# Substitutions in a minibinder against an AraC family regulator

Target, an AraC family transcriptional regulator from Fulvivirga imtechensis (possibly one domain of it): MLTPGDSHSFSTMRYTKFHCIRFLPELFTQENNDTRSIFYQLKESISYHNRLSGMPLESLDERPLVIALIEQVLKESSLRSQQHELIIKSSIGLILQFLLRSVGRGRHDGGYGLSTNLTIDNMLNYVRFNITDNAKLTKKVMASFFNISPHYIGEYFKKHCGMSLRDYIVKCKLSHIERKMLNNNLSISQIAVELGFVDESHLCKFVKRCTGQSPTNYRKKLE

Starting binder, 63 residues: DDDDEELYLLFVLIDEDGNVTLAFKLATGDEEEDEIKRFISMFGVDEEFNLIVSKDDDGRRRR

The predicted pose of the binder on its target:
């Protein structure tokens, strides 16, 4: 896995192509709830300081697909043939899905996952992947994962992230709640269960504390 | 709203062996060039391509 600042100064890693696709969130405003949920998930993965590092695609099957999709976007933007806008939008959407899948693979214990190296980016990834399992988000368990003392982990997090570990967990949970609220088939009670809240009342208290609104009213604002 | 409008930046990096790295960042219009320069400097790329895709036919292009 490549990380920012890795010094492979010899000739092992040199990117031959670099693409930056810039788009407004409104590109996908006419999409179904699943597509909008992608953007909330991506915003959730953006740290308070915009620290999401590059994510290597480990799947050999997905690499050629992503390459073909970006090449199609370039072709469509140049030729502007019939339906080029829809094809570009759909292609970008698929690339974003592969990005989300790559992030999700970090939850797998089989070596895809969370690095035990103590860096702020690894700690942010740990919290995001374990957001529904409160037992894994205690300082004691996190400290064991990163092989440091529980007294140190809170200080390290705040120093390098700029906010406390607890505040970051709260921010991530709210983002997850918002994503679930975009699914009209989920009741507030079901959202509480899926996110590891004791019951709907605890979710309600949490949402009111974070937003000043009941879950029902907050959900209406998202729609 | 226009000047502070948030942009999504999707980075796709491809090396000589076909390895793909993806990144996603959020930037305001004032910050986007600095974010792109920072990302390029981290990875030492040979070629840059930028595509701005806005809603509808906004026509705002960066080339």
């Amino acid at each position: 896995m490549l990380t920012p600042g890795d010094s492979h100064s010899f000739s092992t890693m040199r990117y031959t192509k670099f693409h930056c696709i810039r788009f407004l969130p409104e590109l996908f405003t006419q999409e179904n709830n699943d597509t909008r949920s992608i953007f909330y998930q991506l915003k959730e993965s953006i740290s308070y300081h915009n620290r999401l590092s590059g994510m290597p695609l480990e799947s050999l099957d997905e690499r050629p697909l992503v390459i073909a999709l970006i090449e199609q976007v370039l072709k469509e933007s140049s030729l502007r043939s019939q339906q080029h806008e829809l094809i570009i939008k759909s292609s970008i959407g698929l690339i974003l899905q592969f990005l989300l899948r790559s992030v999700g693979r970090g939850r797998h214990d089989g070596g895809y996952g969370l690095s035990t190296n103590l860096t702020i980016d690894n700690m942010l990834n740990y919290v995001r992947f374990n957001i529904t399992d409160n037992a894994k988000l205690t300082k004691k368990v996190m400290a064991s994962f990163f092989n440091i003392s529980p007294h140190y982990i809170g200080e390290y997090f705040k120093k390098h992230c700029g906010m406390s570990l607890r505040d970051y967990i709260v921010k991530c949970k709210l983002s997850h709640i918002e994503r679930k609220m975009l699914n009209n088939n989920l009741s507030i009670s079901q959202i509480a269960v899926e996110l590891g809240f004791v019951d709907e009342s605890h979710l309600c208290k949490f949402v009111k504390r974070c937003t000043g609104q009941s879950p029902t009213n907050y959900r209406k604002k998202l729609e | 709203d226009d000047d502070d409008e948030e942009l999504y930046l999707l980075f796709v990096l491809i090396d000589e062996d076909g390895n793909v790295t993806l990144a996603f960042k959020l930037a305001t219009g004032d910050e986007e060039e600095d974010e792109i320069k920072r990302f390029i400097s981290m990875f030492g790329v040979d070629e840059e391509f930028n595509l701005i895709v806005s809603k509808d036919d906004d026509g705002r292009r960066r080339r």

The site centered on a target strand running from T16 to F23. The binder's first strand paired with it, while its second paired with target M55 and L57. Binder L10, I14, V20, L22 and F24 met hydrophobic residues on the target's helices, and the binder's helix covered target F18 and C20, placing E32 and E33 against target R22.

All structures were predicted, and every change in binding reflects a computer model's assessment of them, not a measurement. Each variant was built on and compared with the best design so far, called the parent sequence.

## I14D/E48R

I14D/E48R came out far behind in the prediction. In the binder's first strand, I14 had hydrogen-bonded to target T16 and K17 and packed against target I67, whereas E48 in the third strand only grazed target F18. The variant could not be docked reliably and was dropped. Aspartate forms strands poorly and is costly to bury, making it the likelier cause, although the charge reversal at 48 may have contributed.

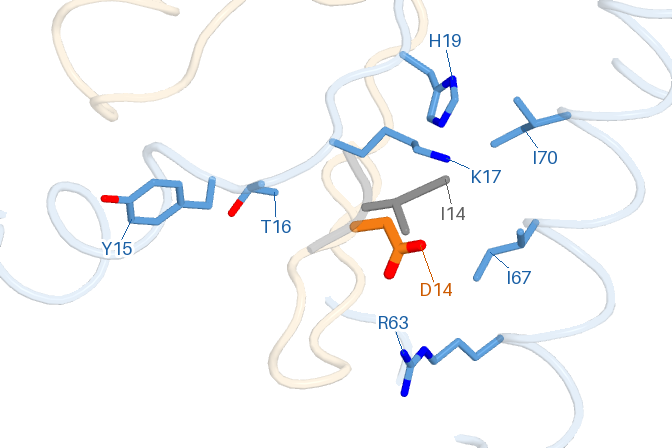
I14D near target T16, K17 and I67, with the old side chain gray, the new one orange and target residues blue. The close-ups each come from a single predicted structure, whose polar contacts are dashed; the discussion ignores those that don't recur across predictions.

## L26A/F49L

L26A/F49L scored about level with the parent sequence, which was retained. Alanine gave up the second-strand contact between binder L26 and target I46, and leucine at 49 remained as loosely associated with target F18 and C20 as phenylalanine had been. Binder Y8 gained a hydrogen bond to target K43, possibly offsetting the loss.

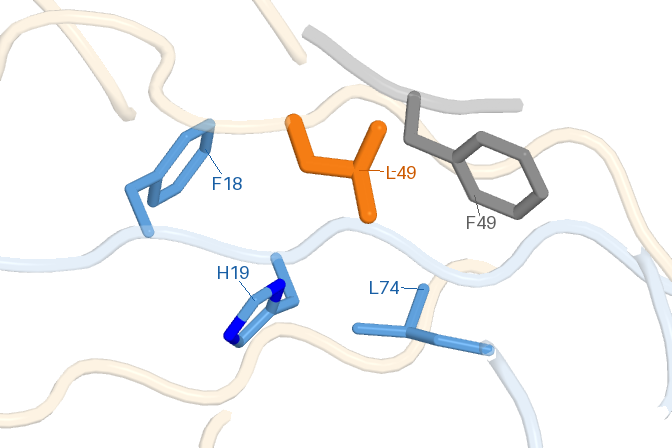
F49L beside target F18, H19 and L74.

## L10W/F49W

L10W/F49W was much less likely to bind, by the model, and was discarded. Binder L10 had paired with the backbone of target I21 and nestled among target I21, I95 and L96, while F49 was peripheral. No dependable complex emerged. The enclosed space at 10 probably could not hold an indole ring, though neither tryptophan was tested alone.

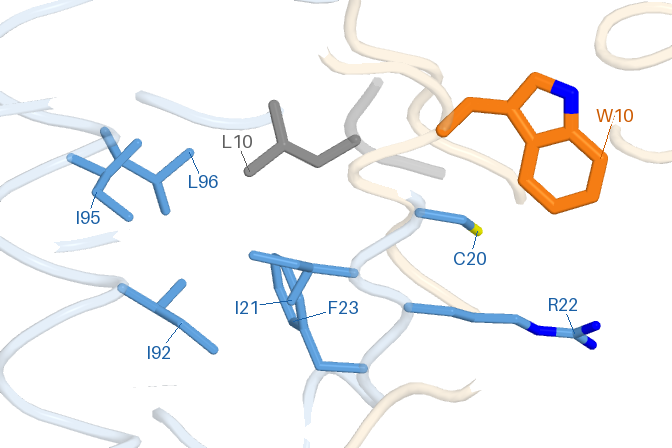
L10W among target I21, I95 and L96.

## K25I/E47Q

K25I/E47Q left predicted binding essentially unchanged and was not kept. In the second strand, binder K25 had hydrogen-bonded to the backbone of target N50; isoleucine, which has no polar side-chain group, rested against target R51 instead. Glutamine at 47 brushed target F18, where glutamate had made no lasting contact. Binder E35 also gained a salt bridge to target R51, without net benefit.

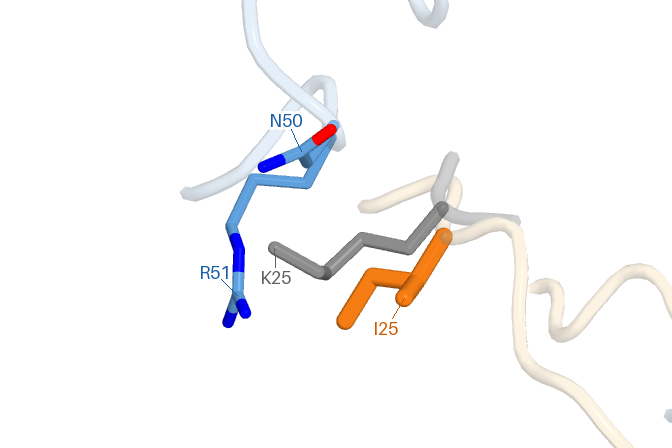
K25I next to target N50 and R51.

## G18T/F39L

G18T/F39L was computed to be strongly unfavorable and was dropped. Binder G18, at the start of the second strand, had lain near target R63 and I67, and F39 in the binder's helix had packed against target F18. The model found no convincing placement for the variant. Threonine may have strained a turn suited to glycine, but its effect could not be separated from the loss of the ring at 39.

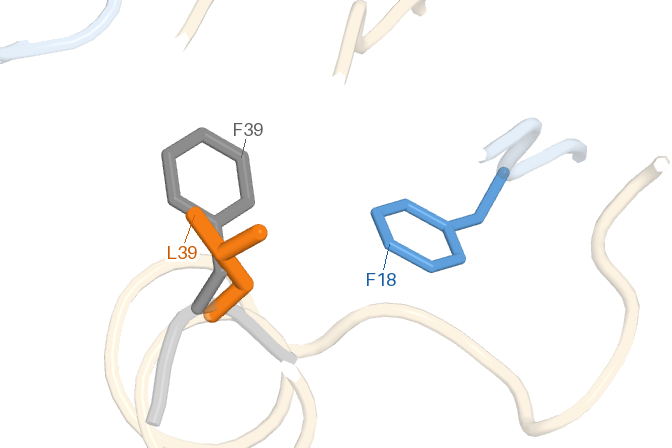
F39L near target F18, with the variant laid onto the earlier design's pose.

## E33D/L51F

E33D/L51F came out roughly even in the prediction, so the parent sequence stayed. The shorter aspartate preserved the salt bridge from the binder's helix to target R22. In the third strand, L51 had scarcely reached the target, whereas phenylalanine paired with the backbone of target C20 and contacted target I21, V73 and L74. The contacts did not explain why this brought no gain.

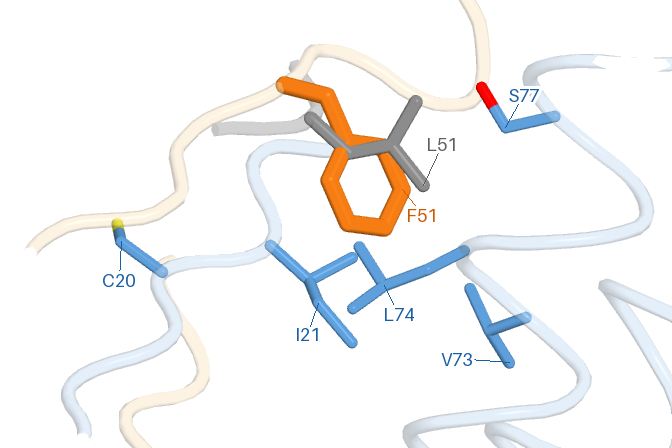
L51F with target C20, I21, V73 and L74.

## N50T/R62L

N50T/R62L was neither superior nor inferior by the score and was set aside. Threonine, like the asparagine before it, only skimmed target C20. Near the binder's C terminus, leucine found target L27 and E85, where arginine had lacked a consistent partner. Contacts from a probably mobile tail may have been worth little.

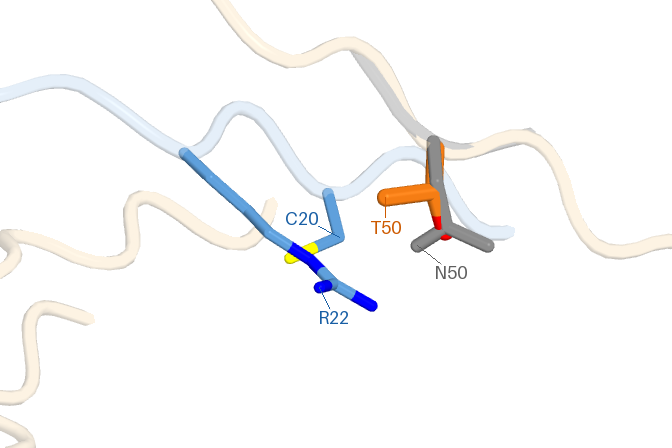
N50T beside target C20 and R22.

## L7W/F43Y

L7W/F43Y was expected to be a stronger binder and became the parent sequence. In the first strand, L7 had touched only target L24, but the broader tryptophan also covered target R22 and F23. In the loop after the binder's helix, tyrosine kept phenylalanine's contact with target Y15, reached target S53 and hydrogen-bonded to the backbone of target G54. Binder K25 and F39 also gained contact with target L52. Either the larger ring or the added hydroxyl could have supplied the benefit.

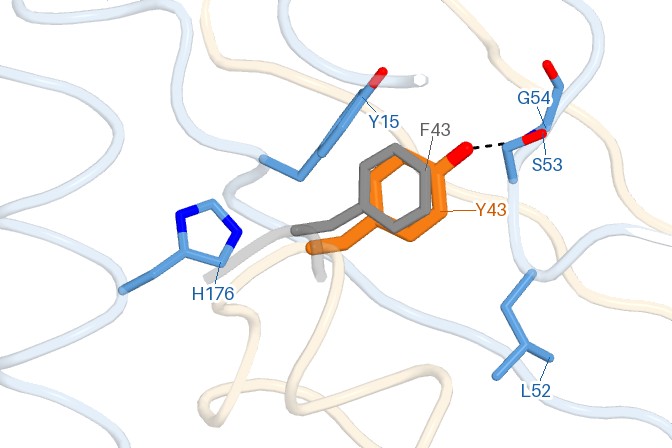
F43Y near target Y15, S53 and G54, with the old binder laid onto the new pose.

## E35M/I52L

E35M/I52L was computed to be neutral and was not adopted. Methionine in the binder's helix lost glutamate's faint contact with target L52. Binder I52, in a third strand that now paired with target C20 and R22, had packed against target I21 and L74. Leucine kept the pairing and the I21 contact but lost L74, suggesting that this contact was dispensable.

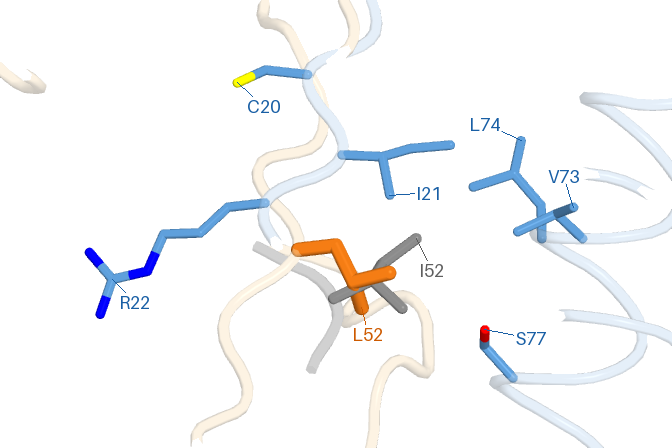
I52L with target C20, I21, R22 and L74.

## L22I/E35Y

With L22I/E35Y, the model found binding about as likely as before, and the parent sequence stood. Isoleucine preserved leucine's backbone pairing with target M55 and packing against target I95 and L99, and added target V66, so either aliphatic shape seemed acceptable. Tyrosine at 35 settled more fully on target L52 than glutamate had, while binder Y43 lost its hydrogen bond to target G54.

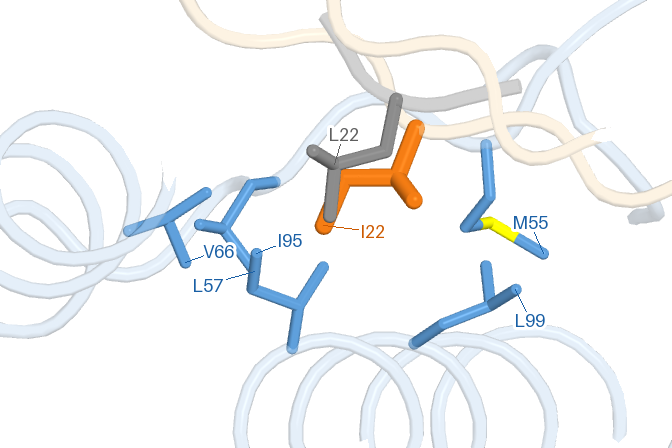
L22I among target M55, V66, I95 and L99.

## F39I/K55R

F39I/K55R tied approximately with the parent sequence in the prediction and was not carried forward. Isoleucine at binder position 39 held on to target F18 but lost target L52. In the tail, arginine leaned on target E26, where lysine had grazed target L27 and E85. A ring at 39 thus appeared unnecessary here, casting more suspicion on G18T in the earlier pair.

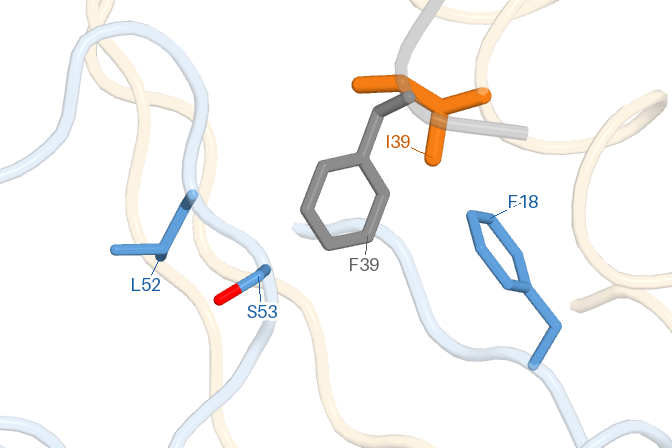
F39I beside target F18, L52 and S53.

## F11L/F49T

F11L/F49T was superior by the score and replaced the parent sequence. In the first strand, leucine at 11 kept target F18 but exchanged target C20 for target L52. Binder F49 had simply packed against target F18, whereas threonine paired with the backbone of target F18 and C20 and hydrogen-bonded to target H19. Small, polar and well suited to strands, threonine plausibly let the third strand lie closer to the target, although the pair shared the credit.

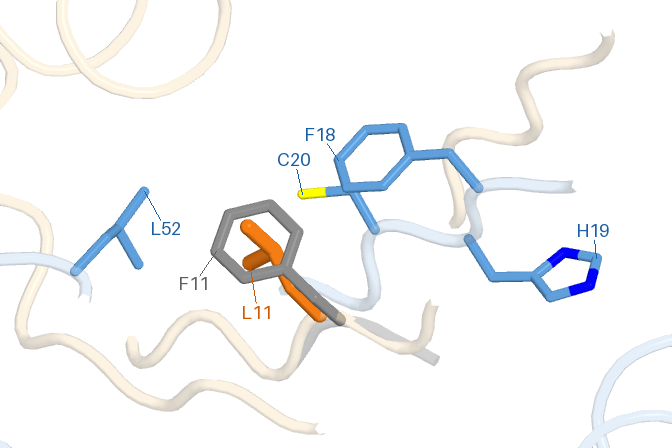
F11L near target F18, C20 and L52, with the old binder laid onto the new pose.

## D46A/L51V

D46A/L51V was expected to be a weaker binder and was rejected. In the loop before the third strand, alanine retained aspartate's contact with target Y15 and backbone pairing with target T16. Valine at 51 still paired with target C20 and R22 but traded leucine's packing against target I21 and S77 for target L74. The shorter side chain may have fitted less well, though removing the charge at 46 could also have mattered.

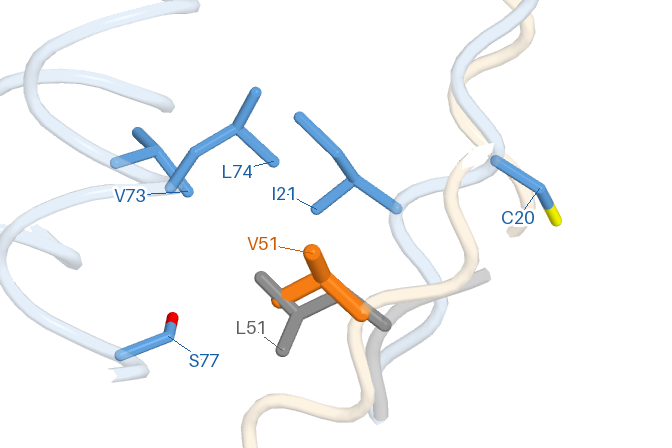
L51V with target I21, L74 and S77.

## F24L/E47Q

F24L/E47Q fell behind in the prediction and was not kept. Binder F24 in the second strand had occupied a pocket lined by target F39, L42, I46 and L96. Leucine gained target F23 but lost target F39 and a backbone hydrogen bond to target S47. Glutamine at 47 reproduced glutamate's pairing with target T16 and F18. Since E47Q had appeared in a neutral variant, poorer filling of the pocket was the likelier cause, though glutamate's charge may now have counted beside target K17.

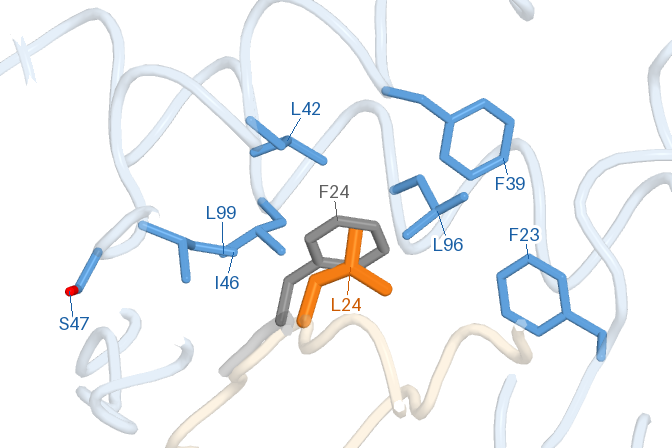
F24L among target F23, F39, L42, I46 and L96.

## L11F/E35T

L11F/E35T was more likely to bind, by the model, and became the parent sequence. Restoring phenylalanine at 11 kept target F18 and recovered target C20 in place of target L52. Threonine at 35 gave up glutamate's contacts with target R51 and L52. Nearby, binder I36 and F39 regained target C20 and F18, respectively, and binder K25 hydrogen-bonded to the backbone of target R51. Tighter packing over the target strand may explain the gain, which also hinted that F49T had driven the earlier one.

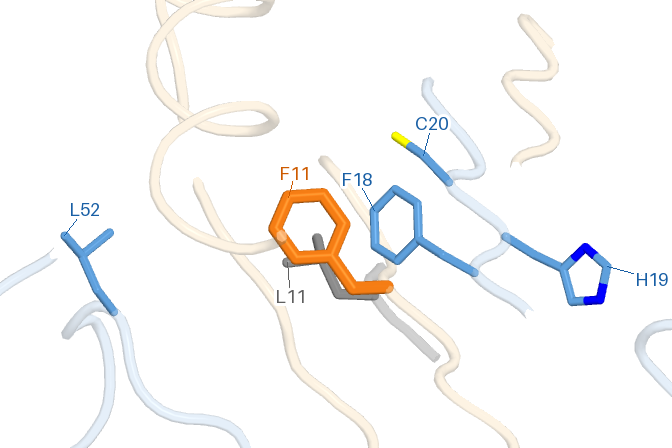
L11F with target F18, C20 and L52.

## T21I/R62Q

T21I/R62Q was far inferior by the score and was discarded. Isoleucine in the second strand lay against target G54 as threonine had, and neither residue at 62 engaged the target consistently. Elsewhere, binder L22 lost target I95, and binder K25 and E47 lost hydrogen bonds to target R51 and T16, respectively. The small hydroxyl-bearing side chain may have suited this position better, but the local contacts did not account for so large a drop.

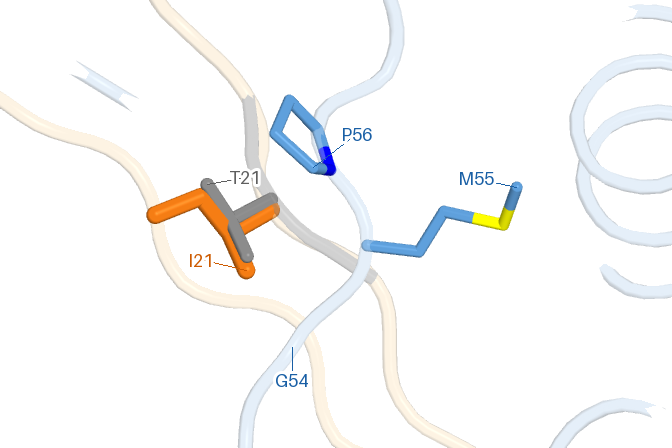
T21I beside target G54, M55 and P56, with the old binder laid onto the new pose.

## M42F/L51I

M42F/L51I was computed to be unfavorable, leaving the parent sequence in place. In the binder's helix, M42 had grazed target L52, whereas phenylalanine reached target I131 and H176, outside the main site. Isoleucine at 51 kept the backbone pairing and target I21 but, like valine, exchanged target S77 for L74. Branching next to the backbone may fit poorly here, although neither substitution at 51 was tested alone.

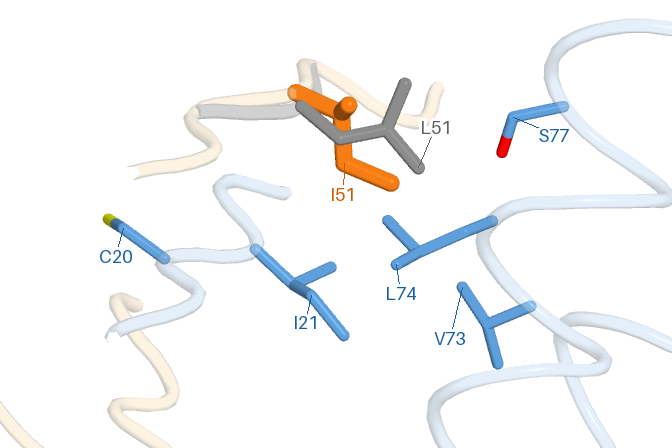
L51I with target I21, L74 and S77, with the old binder laid onto the new pose.

## Final design

The best design carried L7W/E35T/F43Y/F49T, with F11 restored. It came out far ahead of the starting binder in the prediction, with a confidently modelled interface.

Final sequence: DDDDEEWYLLFVLIDEDGNVTLAFKLATGDEEEDTIKRFISMYGVDEETNLIVSKDDDGRRRR

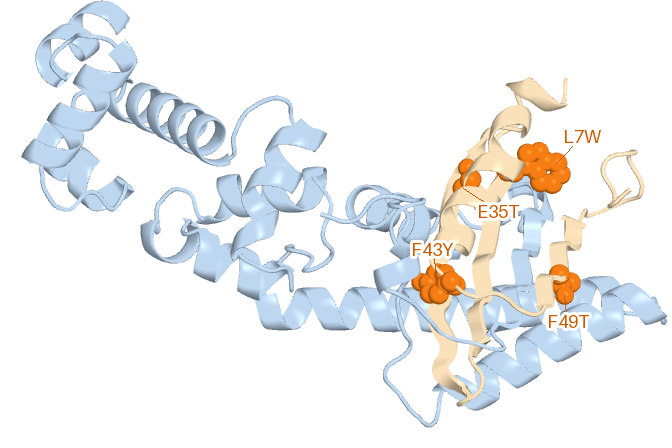
The final complex, with the target pale blue, the binder pale orange and side chains that differ from the start as orange spheres.

## What the predictions favored

The predictions favored a binder that paired with the target's T16–F23 strand through both its first and third strands, and with target M55 and L57 through its second. Aliphatic side chains at binder positions 10, 14, 20 and 22 met target I67, I95, L96 and L99, while phenylalanine at 24 filled the pocket by target L42 and I46. Binder F11, I36, F39 and I40 covered the patch at target F18 and C20, and acidic residues at 32 and 33 complemented target R22.

The model preferred designs with a broad aromatic at binder position 7, threonine at 49 beside target H19, and leucine at 51. Binder Y43 and T35 arrived in favorable pairs but had no steady target contact in the final complex, so their contribution remained uncertain.

Substitutions to avoid, with the caveat that all were tested in pairs, were chiefly tryptophan at 10, aspartate at 14, threonine at 18 and isoleucine at 21, followed by leucine at 24 and valine or isoleucine at 51. New contacts from the binder's tail brought no predicted gain.